User: I have an 88-residue minibinder directed at a cupin 2 conserved barrel domain-containing protein from Pseudomonadota. How does the starting design sit on it?

Target: MTTFKNIVLYTDVDGYAKFREADIALPGGSPKAMLSELIPSGGFQVRHSPPGVSSEFHCTTTAQWLVVLSGEMEIGLRDGSTRVFKAGDHFFSNDLVPEGKEFDSTVHGHSSRVLGDAPLTTLFVRTA

Starting design: MVYVVDIATRSRRLYERLVRRALRALRRLRRSNASPALDFTALYLYESPSGEYAAIFEIPYRRAAEAVRELFSATPAEVEISESDVIQ

The predicted pose of the binder on its target:
């Protein structure tokens, strides 16, 4: 079965944000135009970030898809590792503050940074 | 819905202090009102090559956002508050 490789930023059981891969099946459509099942959404926004923007560590407030439309985005994890997303790349984030807990600035969240001299344009799509 | 508090300056020294002052103010508000809802959900930093610096707080409550604005109302920093449906 053909699948779409979904890059997922999530909160692990130890509270730390991490990346994993998950497959989304493409069972619909035809061999020349294969489709996933329809995935409902709660709306979308476009964000423009000039060069020089970064964030402190924070959690996602609502689970969401992020697609880089132009520019380059670096996501940082607590262990110091990073992952770069360029135009055409995506990830899905459900790196939320664990239910019943407050944000812990020593454990929770991920950071972000605009790389290079080009602005970053991103598409955010909320889950339903 | 959040309030976006954008605190901008061309002074590196003031910029390096902005985050600390705002965080202390928010912590004091939270303590006096005994509510974690008076905290912020994200902090973005901006450092341009041309020497512009900003700290941008996403704050869920107007009272907390206005408290941060008041801290800098008599300083050279430019402070703006706007409303946003923020996706992180």

Model: It lays its second strand along the target, with binder L43, L45 and E47 forming backbone hydrogen bonds to target E56, S54 and G52, respectively. On the same strand, A42 rests against target H58, Y44 hydrogen-bonds to target R47, and Y46 covers target P50, G52 and V53. Salt bridges join binder R30 to target E102 and binder E58 to target R47, while the binder's tail lies near target Q45 and R126. Every structure and every effect on binding described here is computed rather than measured.

User: Call the best design so far the template, and make each mutation on it. Binder L43 lies against target E56, besides pairing with its backbone. What does L43N do?

Model: The design ranks worse, and no reliable pose emerges. Asparagine could make the same backbone bond, so the cost may lie in losing leucine's nonpolar surface or its greater preference for strands.

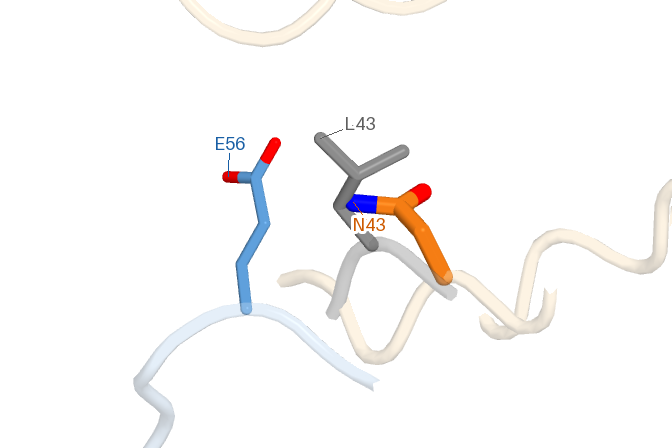
L43N beside target E56, with the old side chain gray, the new one orange and target residues blue. Each close-up shows one of several predicted models, with close polar atoms joined by dashes; the text follows the consensus of the predictions, so the two can differ.

User: Binder Q88, at the end of the tail, touches target H58 and T61, and its backbone bonds to target Q64. How about Q88F?

Model: Predicted affinity falls. The binder's placement becomes uncertain, so there are no new contacts to interpret. A rigid aromatic ring may suit this fairly polar spot less well than a flexible amide.

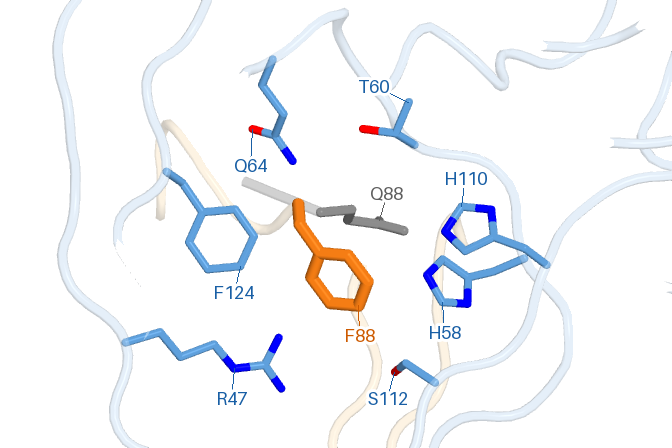
Q88F among target R47, H58, T60, Q64, H110, S112 and F124.

User: And Y46L, replacing the ring that covers target P50, G52 and V53?

Model: It ranks worse, without a dependable pose. Flat rings often sit well against proline and the exposed backbone at glycine, and branched leucine probably matches that surface less closely.

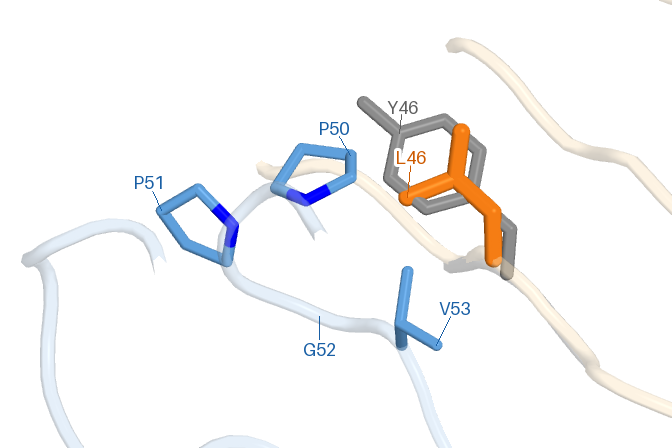
Y46L with target P50, P51, G52 and V53.

User: Binder P49, in the loop after the second strand, makes no lasting contact with the target. What happens with P49K?

Model: Predicted affinity rises, and this design becomes the template. K49 forms a salt bridge with target D117. The new charge pair is a likely reason, although removing proline may also let the loop settle differently.

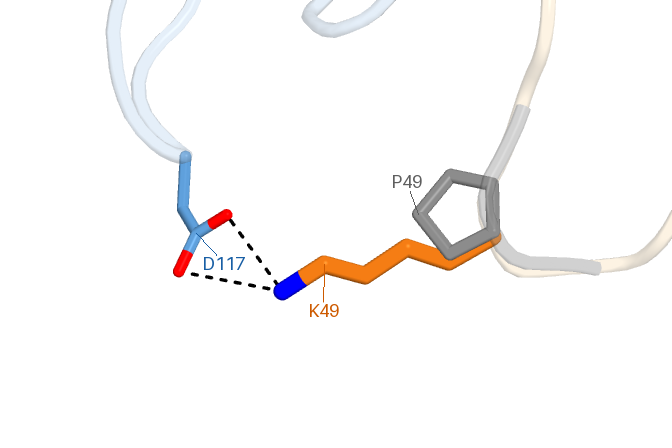
P49K and target D117.

User: Binder F40, in the second helix, also lacks a consistent partner on the target. How does F40Y fare?

Model: It ranks far better and joins P49K in the template. Y40 nestles against target C59, T60, T61 and V97, and hydrogen-bonds to the backbone of V97. Tyrosine adds only a hydroxyl, which plausibly anchors the ring where it can pack.

Other contacts change too. Binder R30 gains a bond to the backbone of target F57 and contact with target F103, binder D39 meets target E102, and binder T41 leaves target T61.

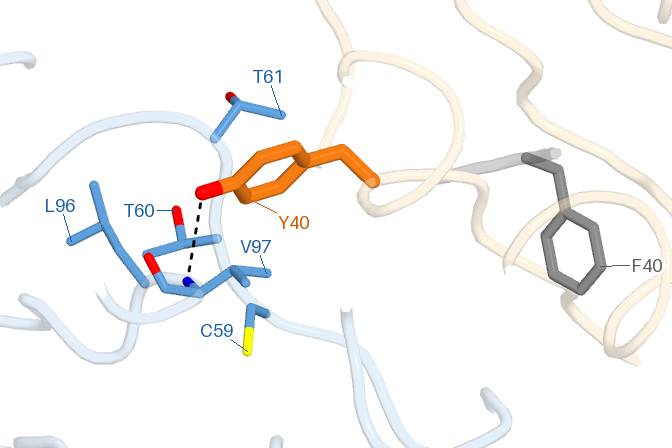
F40Y with target C59, T60, T61, L96 and V97, the old binder overlaid on the new pose.

User: Binder Y46 now touches target P50 and V53. What about Y46W?

Model: Predicted affinity falls sharply. W46 contacts target P50, G52 and V53 and bonds to the backbone of target P51. In the tail, binder I87 gains contact with target T61, while binder D85 loses its backbone bond to target Q45. These contacts do not explain so large a drop.

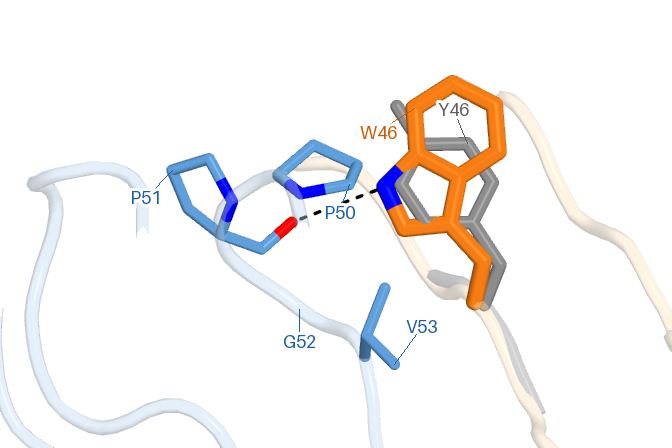
Y46W beside target P50, P51, G52 and V53.

User: Binder E47 pairs with target G52, backbone to backbone. What comes of reversing its charge with E47K?

Model: The design ranks far worse and cannot be placed with confidence. A backbone bond alone does not account for that sensitivity. The charge may matter to the binder's own structure or to its approach to the target.

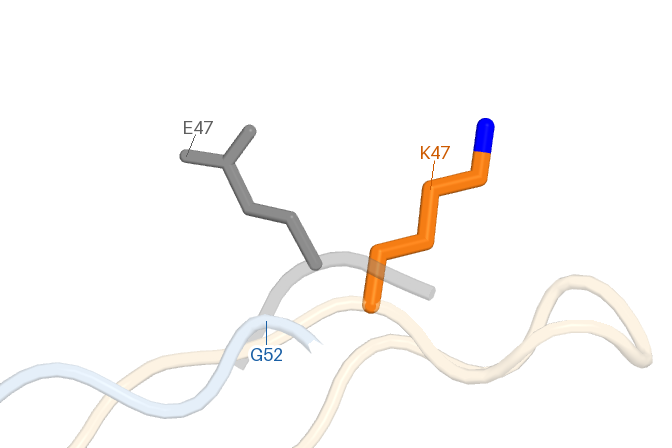
E47K next to target G52.

User: Back at binder L43, which pairs with and leans on target E56, how does L43S do?

Model: There is a large fall in predicted affinity, with no trustworthy pose. Serine and asparagine are both polar, and both lose to leucine, suggesting that this strand position needs nonpolar bulk as well as backbone pairing.

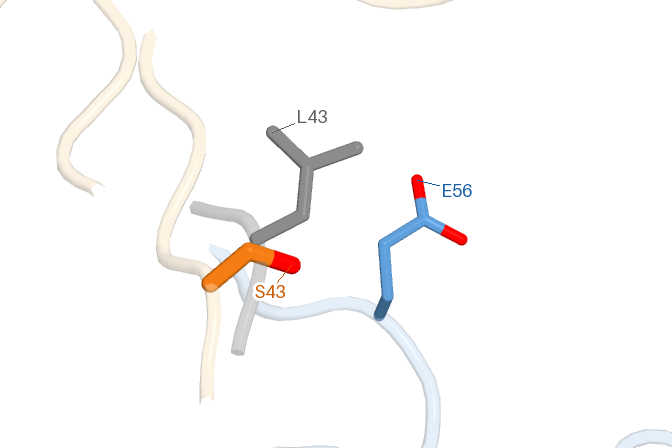
L43S next to target E56.

User: Binder L45 shares a backbone hydrogen bond with target S54. What does L45T give?

Model: A design that ranks far worse, with its position on the target unresolved. Threonine is generally comfortable in strands, and the backbone contact offers no explanation. Leucine may support the binder's own packing and so hold the strand in place.

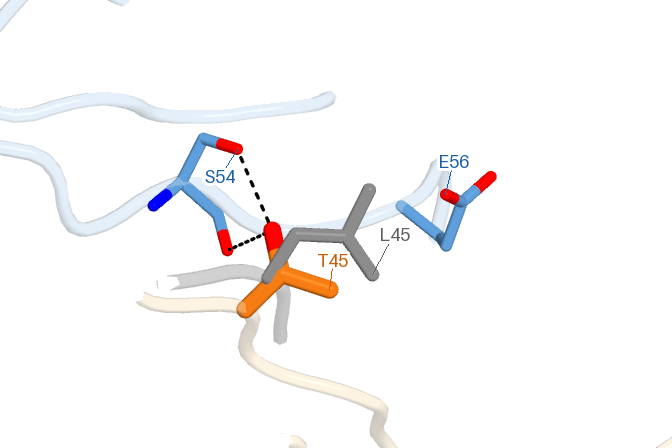
L45T with target S54 and E56.

User: In the tail, binder V86 only grazes target Q45 and R126. How does V86S compare?

Model: It ranks worse. S86 touches and hydrogen-bonds to target T61, binder D85 gains contacts with target Q45, and binder R30 forms a salt bridge with target E102. However, R30 lets go of target F57 and F103, and binder L23 leaves target E56. Those losses along the first helix may outweigh the gains.

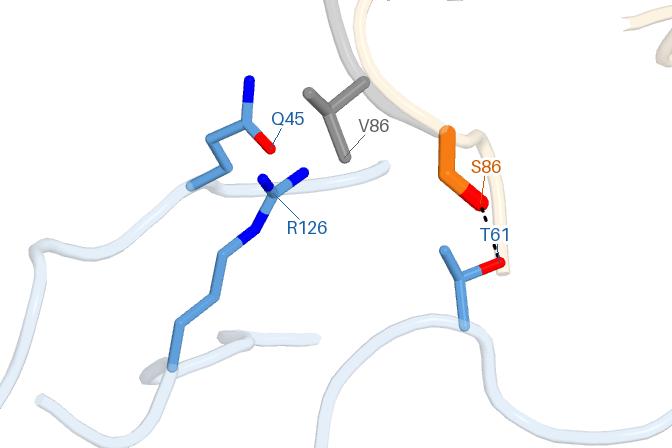
V86S among target Q45, T61 and R126.

User: Binder Y40 sits against target C59, T60, T61 and V97 and bonds to the V97 backbone. What follows from Y40T?

Model: Predicted affinity falls. T40 keeps only the contact with target T61. Threonine has a hydroxyl too, but it is probably too short to span this patch and reach target V97.

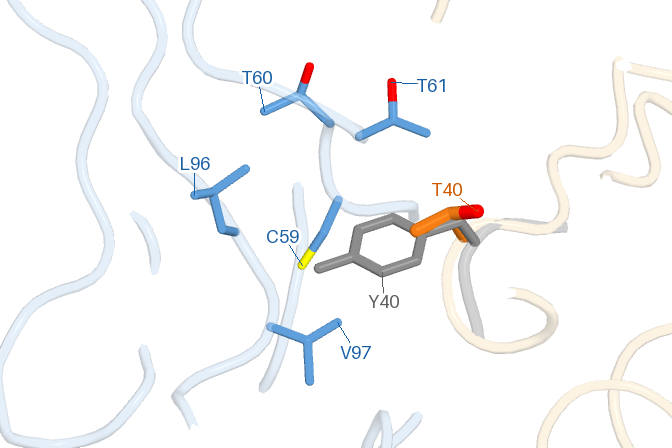
Y40T with target C59, T60, T61, L96 and V97.

User: On the second strand, binder Y44 hydrogen-bonds to target R47 and rests on target S55. What about Y44L?

Model: This one ranks far worse. L44 still touches target S55, but the bond to target R47 is gone and the binder shifts. Its L23 and R30 lose their contacts with target E56, F57 and F103, while R30, D85 and V86 gain contacts with target E102, Q45 and T61, respectively. The tyrosine may help set the whole binder's orientation.

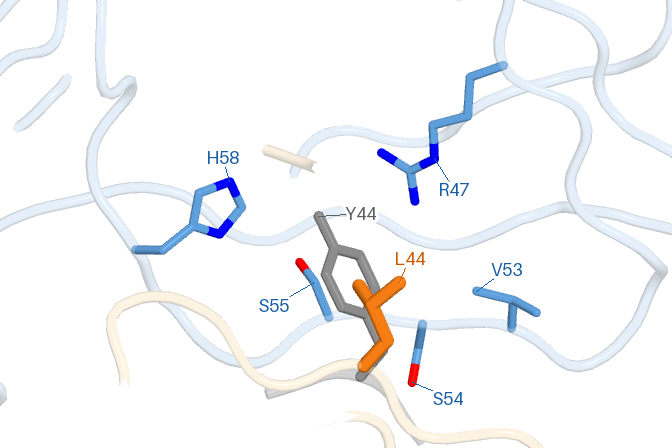
Y44L with target R47, V53, S54, S55 and H58.

User: Y44D puts a negative charge where the tyrosine meets target R47 and S55. How does it rank?

Model: Far worse, and no convincing pose is predicted. Aspartate can pair with arginine, but it is much shorter than tyrosine and a poor strand former, so it may neither reach target R47 nor support the strand.

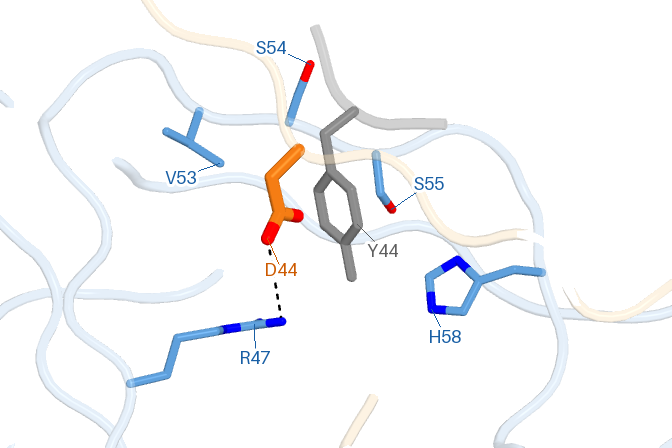
Y44D with target R47, V53, S54, S55 and H58.

User: And Y44F, at that same contact with target R47 and S55?

Model: Predicted affinity falls steeply. Binder F44 stays on target S55 but makes no hydrogen bond to target R47. The tail gains contacts with target Q45, T61 and H58, while binder R30 loses its bond to target F57 and binder D39 stops packing against target E102 and F103. Since only the hydroxyl is removed, its bond to R47 looks important.

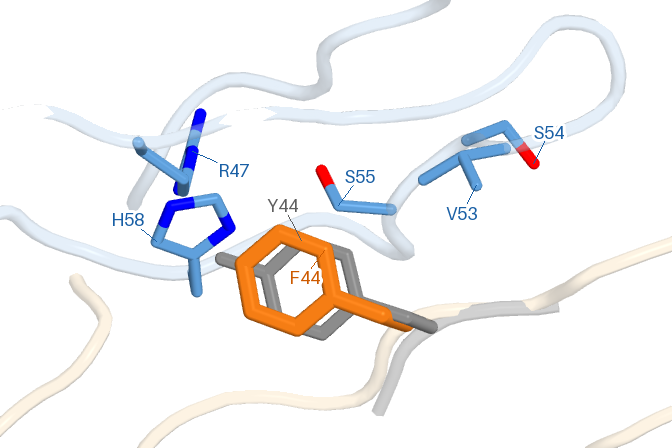
Y44F with target R47, V53, S54, S55 and H58.

User: Y44Q offers an amide in place of the tyrosine that engages target R47 and S55. What is the result?

Model: It ranks far worse, leaving the binding arrangement in doubt. Glutamine can accept a hydrogen bond, so that ability alone seems insufficient. Together, the replacements here suggest a need for a polar group held at tyrosine's distance by a rigid ring.

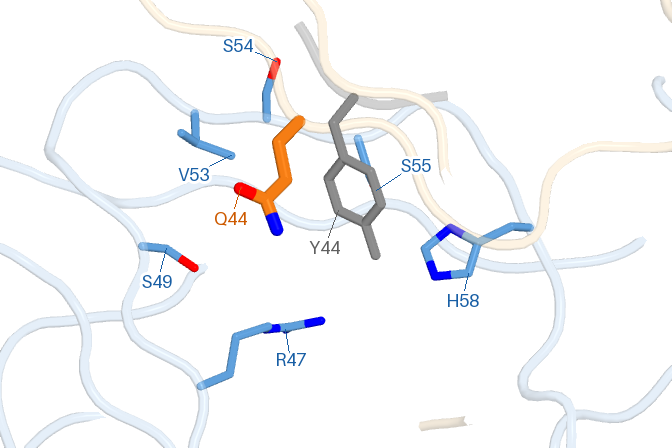
Y44Q overlaid on the earlier design's pose, with target R47, S49, V53, S54, S55 and H58.

User: What does Y40Q do, where the binder's tyrosine spans target C59, T60, T61 and V97?

Model: Predicted affinity falls. Q40 touches only target T61, and binder D39 loses contact with target E102. Like threonine, glutamine misses the backbone of target V97, and it likely lacks the broad face needed to cover this patch.

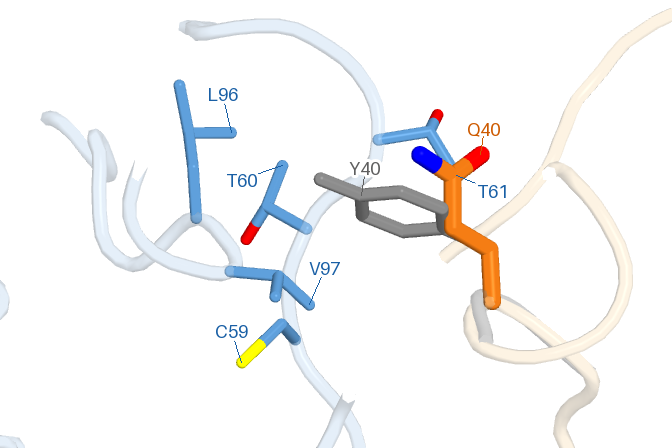
Y40Q with target C59, T60, T61, L96 and V97.

User: Next door in the second helix, binder D39 touches target E102 and F103 and bonds to the F103 backbone. How about D39K?

Model: The design ranks better and becomes the template, retaining P49K and F40Y. K39 trades the old contacts for packing against target V97 and a hydrogen bond to the backbone of target K101. Lysine's long carbon chain and terminal amine probably suit those two roles, and removing a negative charge near target E102 may also help.

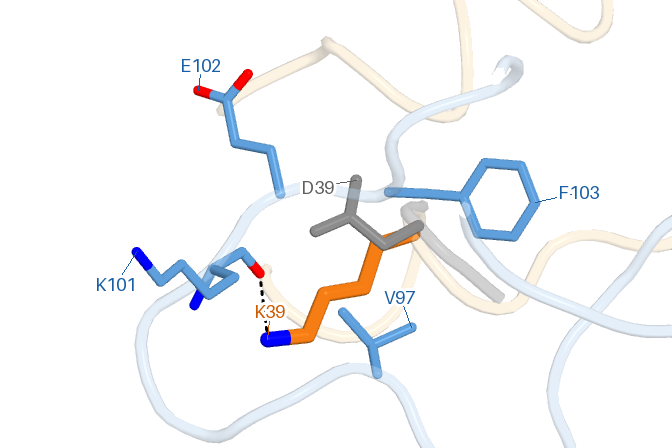
D39K among target V97, K101, E102 and F103.

User: Binder E58, on the third strand, makes a salt bridge with target R47. What happens with E58K?

Model: Predicted affinity is about unchanged, and the template keeps E58. K58 puts a positive charge close to target R47, binder L26 loses contact with target E56, and binder K39 loses its bond to target K101. These changes do not explain the even ranking, though the salt bridge may simply contribute little.

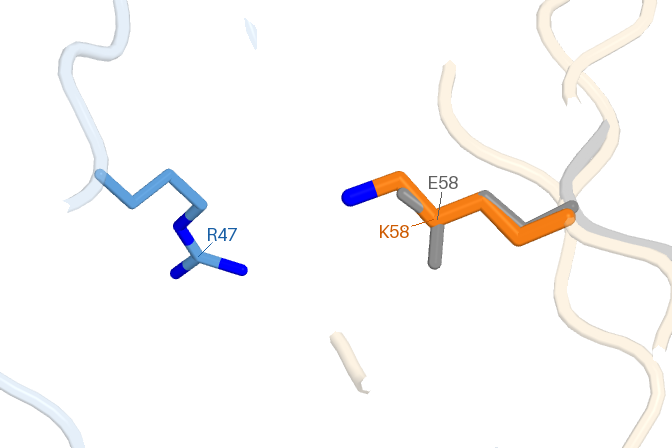
E58K beside target R47.

User: Which design is best overall, and what does this target want from a binder?

Model: The best is D39K/F40Y/P49K, which ranks far better than the start and has a confidently predicted interface.

Its sequence: MVYVVDIATRSRRLYERLVRRALRALRRLRRSNASPALKYTALYLYESKSGEYAAIFEIPYRRAAEAVRELFSATPAEVEISESDVIQ

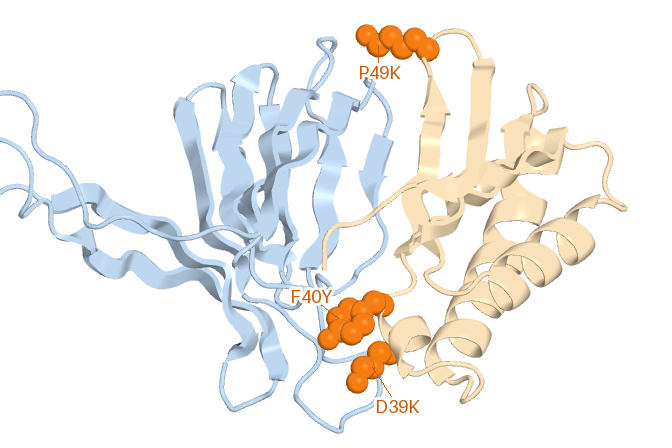
The whole final complex, with the target pale blue, the binder pale orange and the side chains that differ from the start as orange spheres.

The predictions favor a binder strand paired with the backbone of target G52, S54 and E56. Side chains matter even where the contact runs through the backbone: binder L43 and L45 outrank the smaller polar residues tried, and binder E47 outranks lysine.

Three binder tyrosines appear to carry much of the interface. Y40 covers target C59 through T61 and bonds to the backbone of target V97, while Y44 bonds to target R47. At both positions, phenylalanine ranks far worse, which points to the hydroxyl. Y46 lies over target P50 and V53, where neither leucine nor tryptophan matches it.

Around that core, the predictions favor lysine at binder position 49, facing target D117, and at position 39, reaching target V97 and K101. They also favor keeping V86 over serine and Q88 over phenylalanine in the binder's tail, while binder position 58 tolerates a charge reversal. Above all, they argue against replacing the tyrosines, putting small polar residues in place of the pairing strand's leucines, or reversing the charge of binder E47.